# Mutating a nanobody against TonB

Our target was the energy transducer TonB from Carboxylicivirga.

The target sequence: MERLNQYEGNTTLFYGAKPIDDSEPLYFIVEQMPVFPGGEQGLRKYISQSVKYPVEAQKMRAQGRVYISFVVDKNGNLKDIKVARSVDYNLDKEALRVISNMPKWIPGYLNGEPVDVSYTIPINFILQCNADRMLNVDNF

The starting nanobody, numbered sequentially like the target: QVQLVESGGGLVQAGGSLRLSCAASGFSVSDYRMYWYRQAPGKEREWVAAIAGPEGIKEYADSVKGRFTISRDNAKNTVYLQMNSLKPEDTAVYYCYVNALGSYWGQGTQVTVSA

The predicted pose of the binder on its target:
Amino acid sequence: MERLNQYEGNTTLFYGAKPIDDSEPLYFIVEQMPVFPGGEQGLRKYISQSVKYPVEAQKMRAQGRVYISFVVDKNGNLKDIKVARSVDYNLDKEALRVISNMPKWIPGYLNGEPVDVSYTIPINFILQCNADRMLNVDNF
Amino acid sequence: QVQLVESGGGLVQAGGSLRLSCAASGFSVSDYRMYWYRQAPGKEREWVAAIAGPEGIKEYADSVKGRFTISRDNAKNTVYLQMNSLKPEDTAVYYCYVNALGSYWGQGTQVTVSA
């Protein structure tokens, strides 16, 4: 058998390999959509309690609705978290942090089986004029 | 630079215990959901446990509930997996994982459970 350089075997052990294969089916609309624990009220509460308005964004008076997309996998874990619609670098980073620290979701179901479902959440950053420094974050 | 380093794996008899550690750097373990995954030879990598949020909400795959406990020490920036009542089915490479503005995996630590 003739050996070519491009076919030289690799005996090096792989470290840090990606464990989740993106080849699994991905759905956008299913019979039962994914649900955050406690439903819409639970999601609203989580976002309001988790968001920390970035100091640099406050100084620049940056405001707006950041859209974050992700996949809720069949275990309820989030993967492929990304900014779908950007507003400001610091607001985008904070939105990504908040989504990335979420607890497990209830996964979406198709024909009684849990499946991977794409999901998008808007996080609305609003600055208030009064002495109240709490964030007003809309759910969607 | 985000880095995850697992340790604590080894060979143990069925019914025994091991504690895995995942030392993290480049981010705070309290800011991002931290995961343990495992992969047995010839099988897909599977989720095992996670810990998330300021309160440290702990979540487990059904196959390990009641036997495994995830925890974290924010001061040491380290996540742990206490594995009790180990079974041969728990034999796998165990990986620490985080999505901290990007997906990051540790190199893995081998756990082998003999009958």

None of these binders was made or tested, so every structure and binding effect is a prediction.

## CDR1 and its neighbours at the target helix

Let's begin with histidine in place of the binder's Tyr32, in CDR1, and isoleucine in place of Leu101, in CDR3. This pair was likely a large improvement. Tyr32 had rested against Arg97 and Ser100 on a target helix. Histidine kept the arginine contact and made a hydrogen bond to the serine, so its smaller ring, with nitrogens that can donate or accept, may have suited this polar spot.

Ile101 still touched target Leu96 but gave up Lys93. Elsewhere, binder Asn99 gained contact with target Ile81, and binder Asp31 lost a backbone hydrogen bond to target Asn101. We can't divide the credit, and both mutations went forward in the new parent.

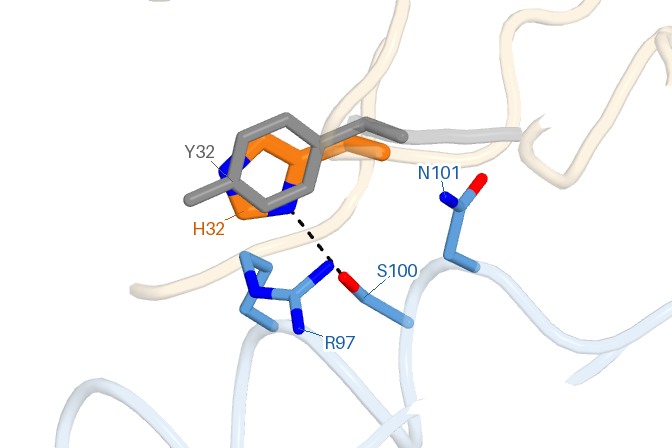
Histidine in place of Tyr32 beside target Arg97, Ser100 and Asn101, with the old side chain gray, the new one orange and target residues blue. Only one of the repeated predictions is pictured each time, with dashes for its possible hydrogen bonds; the discussion ignores those that don't recur across predictions.

Next came tyrosine in place of Ser30 and serine in place of Asp31. Swapped into the parent, they severely impaired predicted binding. The backbone of Ser30 had hydrogen-bonded to target Asn101, and Asp31 had lain against target Arg97. The mutant had no reliable pose, so we can only suspect the added bulk or the loss of a negative charge beside arginine.

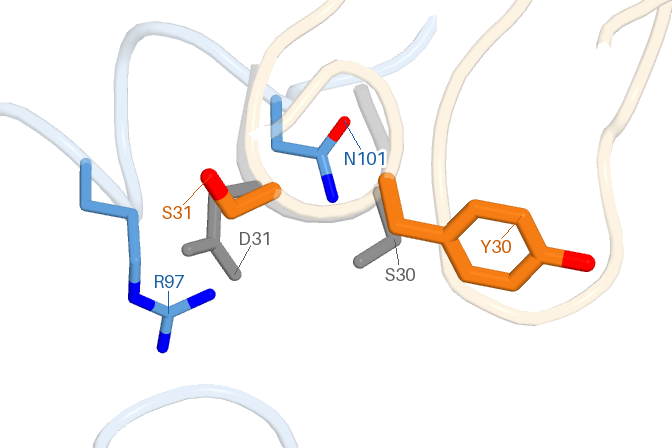
Tyrosine in place of Ser30 and serine in place of Asp31, with target Arg97 and Asn101.

The binder with tyrosine in place of His32 and glycine in place of Ala52, in CDR2, was expected to bind less avidly than the parent. Tyrosine touched target Ser100 without histidine's hydrogen bond. Alanine had grazed target Asn101, Met102 and Pro103, while glycine reached only Asn101. Binder Arg33 shifted from target Lys104 to Pro103, and binder Asn99 gained a backbone hydrogen bond to target Ser100, apparently without making up the difference.

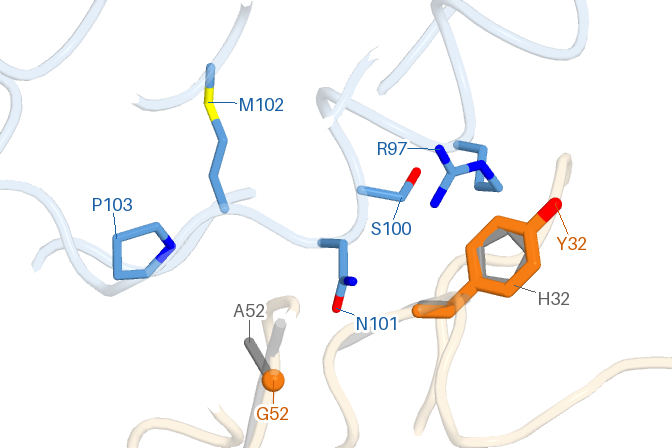
Tyrosine in place of His32 and glycine in place of Ala52, with target Arg97 and Ser100 through Pro103.

## The target strands and the helix beside them

Once histidine was in place of Tyr35 and tyrosine in place of Asn99, the modelled interaction was badly undermined. In the parent, Tyr35 had leaned on Asn77 in a target strand, while Asn99 had hydrogen-bonded to the backbone of target Leu78 and touched Ile81. No convincing complex emerged. Perhaps a large ring could not fit where a short amide had approached the backbone.

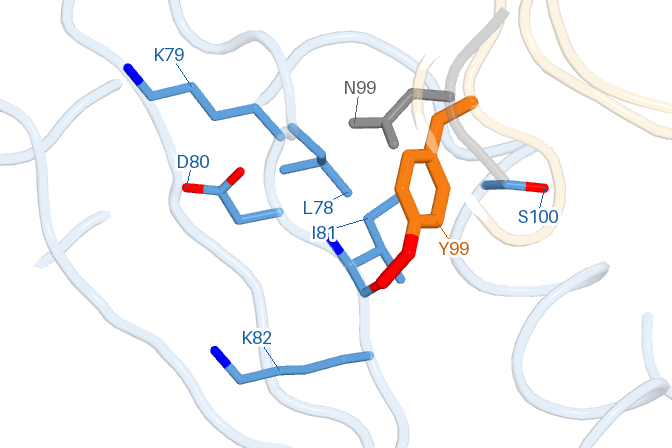
Tyrosine in place of Asn99, with target Leu78 through Lys82 and Ser100.

With asparagine in place of Asp31 and lysine in place of Tyr35, computed binding was far worse. The original residues had met target Arg97 and Asn77, respectively, and where their replacements sat was uncertain. Both mutations made the binder more positive, which may have been unwelcome on a surface bearing arginine and lysine.

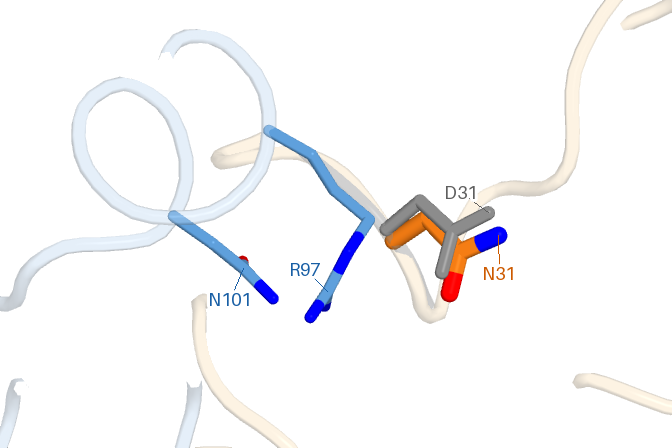
Asparagine in place of Asp31, laid onto the parent's pose, with target Arg97 and Asn101.

Now take isoleucine in place of Asp31 and valine in place of Ile57, in CDR2. This mutant's predicted grip loosened sharply, and its placement was unclear. Ile57 had made no consistent contact, so suspicion fell more on putting a branched, greasy side chain where aspartate had met target Arg97.

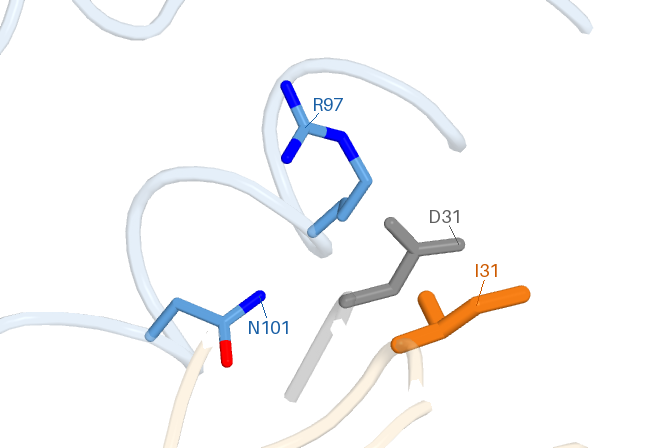
Isoleucine in place of Asp31, with target Arg97 and Asn101.

## The three loops around target Ile81 and the helix

Tyrosine in place of His32, with histidine in place of Asn99, was likely a setback. Position 32 again lost its hydrogen bond to target Ser100. His99 stayed against target Ile81, bonded to that residue's backbone instead of Leu78's, and used its own backbone to bond to Ser100. Binder Asp31 also regained its backbone bond to target Asn101. Notice that new hydrogen bonds did not guarantee a better prediction.

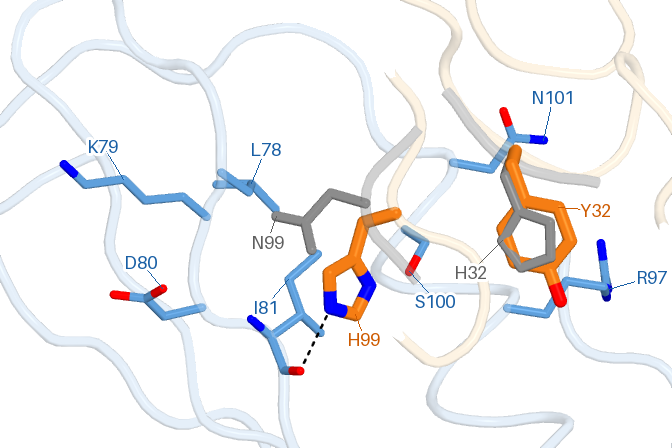
Histidine in place of Asn99 and tyrosine in place of His32, with target Leu78, Ile81, Arg97 and Ser100.

Swapped into the parent, glutamine in place of Asn99 and tyrosine in place of His32 impaired modelled binding. The longer amide touched target Ile81 but lost the bond to Leu78, and Tyr32 again lacked the bond to target Ser100. The backbones of binder residues 99 and 31 gained bonds to target Ser100 and Asn101, as before. The recurring tyrosine looked like a liability, although it never came alone.

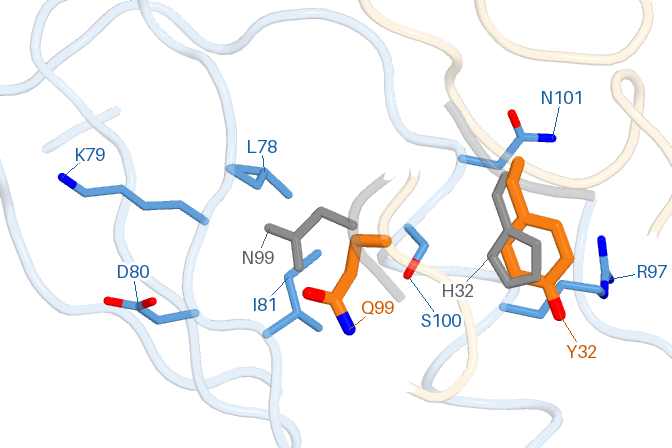
Glutamine in place of Asn99 and tyrosine in place of His32, with target Leu78, Ile81, Arg97 and Ser100.

The binder with lysine in place of Ser30 and arginine in place of Gly53 was expected to bind far less avidly than the parent. Both small residues had hydrogen-bonded through their backbones to target Asn101. The mutant could not be placed with confidence, but long, positive side chains plausibly obstructed that close approach.

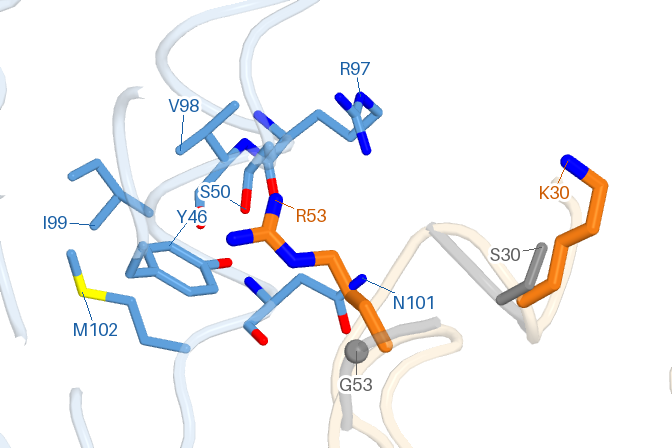
Lysine in place of Ser30 and arginine in place of Gly53, laid onto the parent's pose, with target Tyr46, Ser50, Arg97 and Asn101.

Once tyrosine was in place of both His32 and Asn99, the predicted interaction was greatly weakened. The parent's hydrogen bonds to target Ser100 and Leu78 had come from these residues, and no dependable pose remained. Here we have a clean comparison: the His99 and Gln99 mutants also carried Tyr32 and suffered less. The extra damage therefore traced to Tyr99, probably through its size.

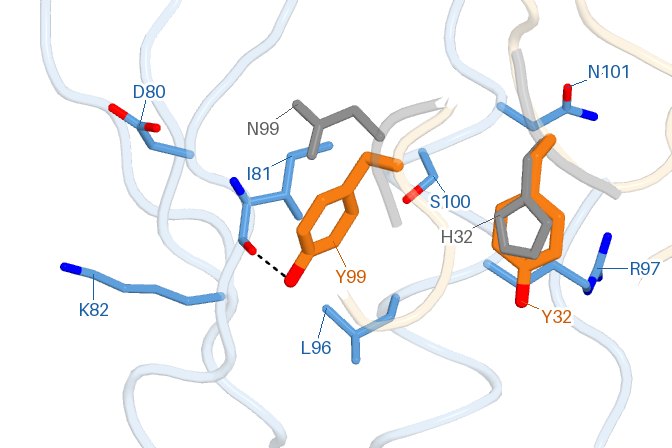
Tyrosine in place of both His32 and Asn99, with target Asp80, Ile81, Lys82, Arg97 and Ser100.

With aspartate in place of Asn99 and leucine in place of Ile101, predicted binding was better. Aspartate remained against target Ile81 and hydrogen-bonded to its backbone rather than Leu78's. Isoleucine had touched target Leu96, whereas the restored leucine found no lasting partner. A short carboxylate is a good acceptor for a backbone amide, which may explain the gain, though neither mutation was isolated. This mutant became the parent, carrying His32, Asp99 and the original Leu101.

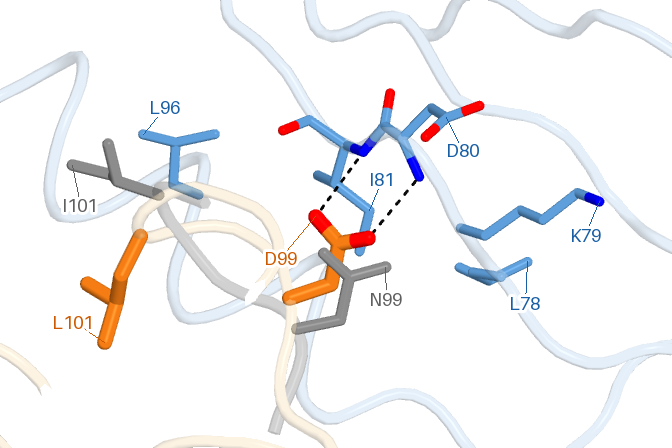
Aspartate in place of Asn99 and leucine in place of Ile101, with target Leu78 through Ile81 and Leu96.

Then came glutamine in place of Asp31 and leucine in place of the binder's Tyr97. The modelled grip loosened greatly, leaving no clear pose. Glutamine removed the charge that Asp31 had held beside target Arg97. Binder Tyr97 had no regular contact with the target, but it might have supported the base of CDR3.

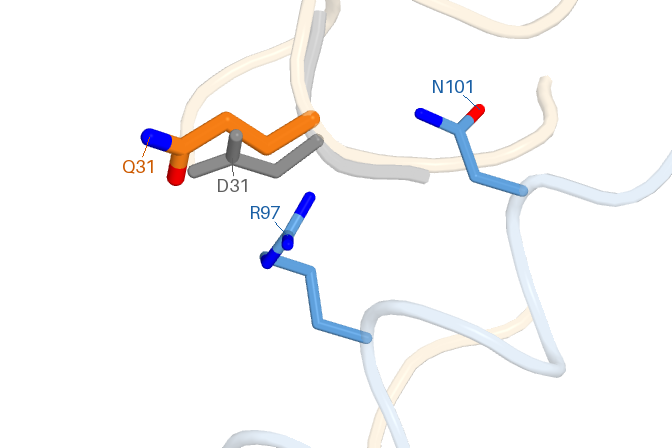
Glutamine in place of Asp31, laid onto the parent's pose, with target Arg97 and Asn101.

## The target loop after the helix, and the CDR3 rim

Phenylalanine in place of the binder's Ala52, with leucine in place of its Ala100, was likely a major setback. Ala52 had only brushed target Asn101 and Met102, and Ala100 had no stable contact. With no trustworthy structure we can only infer crowding, but a light touch need not mean there is room to grow.

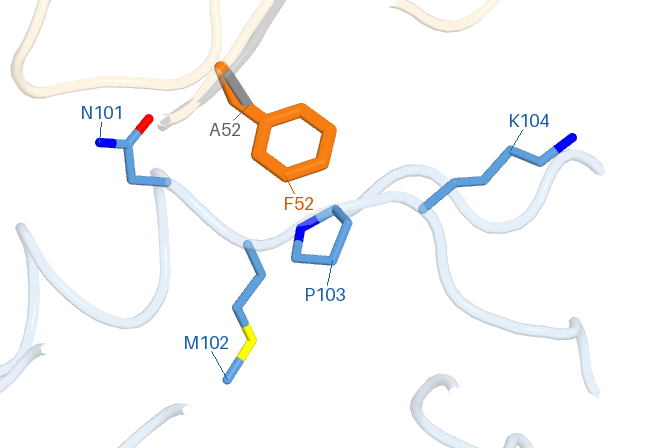
Phenylalanine in place of Ala52, laid onto the parent's pose, with target Asn101 through Lys104.

Swapped into the parent, asparagine in place of Ala52 and valine in place of Ala100 strongly impaired computed binding. Again the pose was unresolved. Both a polar and an aromatic replacement had now fared poorly beside target Asn101 and Met102, suggesting a size limit at position 52. Each came with a larger residue at binder position 100, however, which could equally have been responsible.

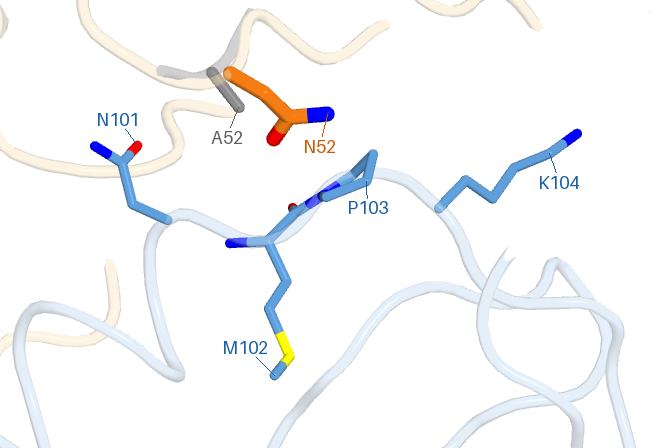
Asparagine in place of Ala52, laid onto the parent's pose, with target Asn101 through Lys104.

The binder with phenylalanine in place of Tyr35 and arginine in place of Ser103, in CDR3, was predicted to bind far less avidly than the parent. Yet phenylalanine still lay against target Asn77. Arg103 formed salt bridges to target Asp22 and Asp80, where serine had no steady partner, and binder Arg33 gained a hydrogen bond to the backbone of target Met102. These contacts did not explain the result. The missing hydroxyl may have mattered, and exposed salt bridges often contribute little.

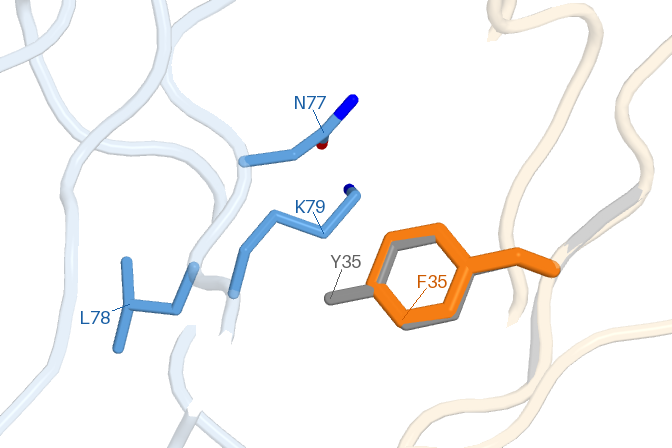
Phenylalanine in place of Tyr35, with the parent laid onto the mutant's pose, beside target Asn77, Leu78 and Lys79.

Once asparagine was in place of Glu59, in CDR2, and glycine in place of Ser103, the computed interaction was severely undermined. Glu59 had rested along target Lys104 and hydrogen-bonded to its backbone, while Ser103 had not consistently reached the target. No pose was convincing. A shorter, neutral residue may have fallen short of the lysine, and glycine may have made CDR3 floppier.

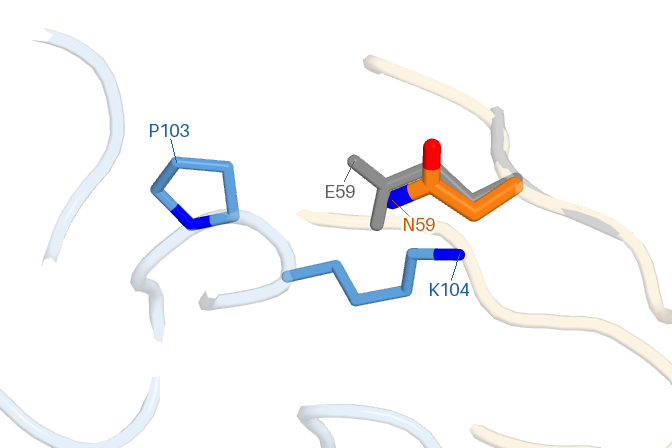
Asparagine in place of Glu59, laid onto the parent's pose, with target Pro103 and Lys104.

## CDR1 from the helix to target Asn77

With glutamate in place of His32 and leucine in place of Tyr35, predicted binding was much worse. His32 had engaged target Arg97 and Ser100, and Tyr35 had covered target Asn77. You might expect glutamate to suit the arginine, but no well-defined complex appeared. Perhaps one or both sites needed a flat ring.

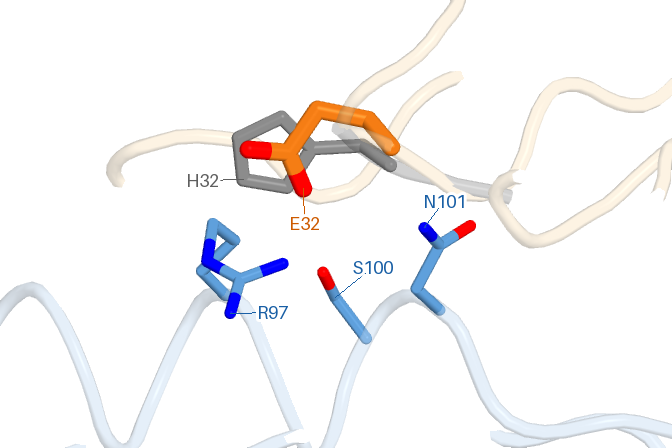
Glutamate in place of His32, laid onto the parent's pose, with target Arg97, Ser100 and Asn101.

Now consider threonine in place of Ser30 and tryptophan in place of Tyr35. The expected grip loosened drastically, and the mutant's position was uncertain. Threonine's branch may have disturbed the backbone bond to target Asn101, or tryptophan may have been too broad for tyrosine's place against target Asn77.

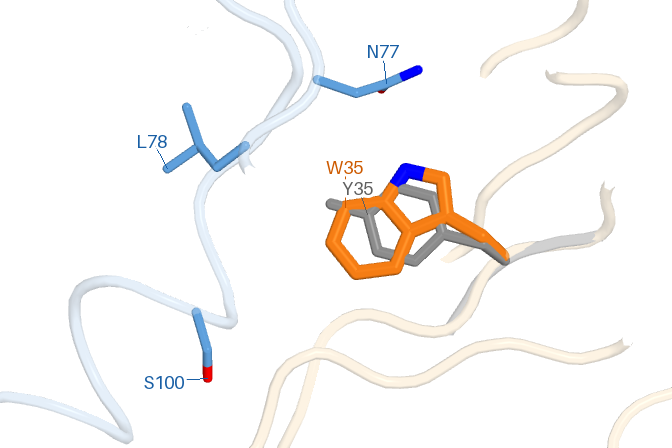
Tryptophan in place of Tyr35, laid onto the parent's pose, with target Asn77, Leu78 and Ser100.

## The whole interface

The best design was the parent with histidine in place of Tyr32 and aspartate in place of Asn99, its only differences from the start. It was predicted to bind far better than the starting nanobody, with a confidently modelled interface.

Its sequence: QVQLVESGGGLVQAGGSLRLSCAASGFSVSDHRMYWYRQAPGKEREWVAAIAGPEGIKEYADSVKGRFTISRDNAKNTVYLQMNSLKPEDTAVYYCYVDALGSYWGQGTQVTVSA

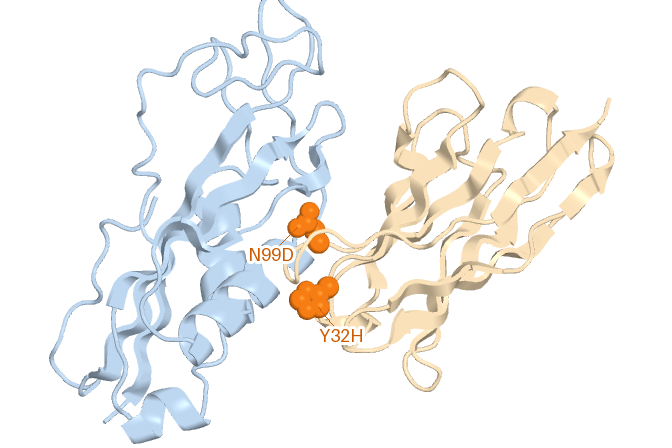
The whole final complex, with the target pale blue, the binder pale orange and the side chains that differ from the start as orange spheres.

So what did this target want? The predictions favored a largely polar interface, rich in backbone hydrogen bonds. At the helix, they favored histidine at binder position 32, against target Arg97 and Ser100, with aspartate at 31 and small residues at 30 and 53, whose backbones reached target Asn101. At position 99 they favored a short hydrogen-bond acceptor, with aspartate meeting the backbone of target Ile81 in the best design.

They also favored keeping binder Tyr35 against target Asn77 and binder Glu59 against target Lys104. Binder Arg33 spanned target Asn77, Ser100, Asn101 and Lys104, and framework Trp47 covered target Asn75 and Asn77, though neither was ever varied.

Because the mutations came in pairs, most single-position lessons remain inferences. With that caution, the predictions argued against tyrosine at 32 or 99, removing the acid at 31 or 59, replacing Tyr35, enlarging the alanines at 52 and 100 together, and adding positive side chains, even where they formed salt bridges.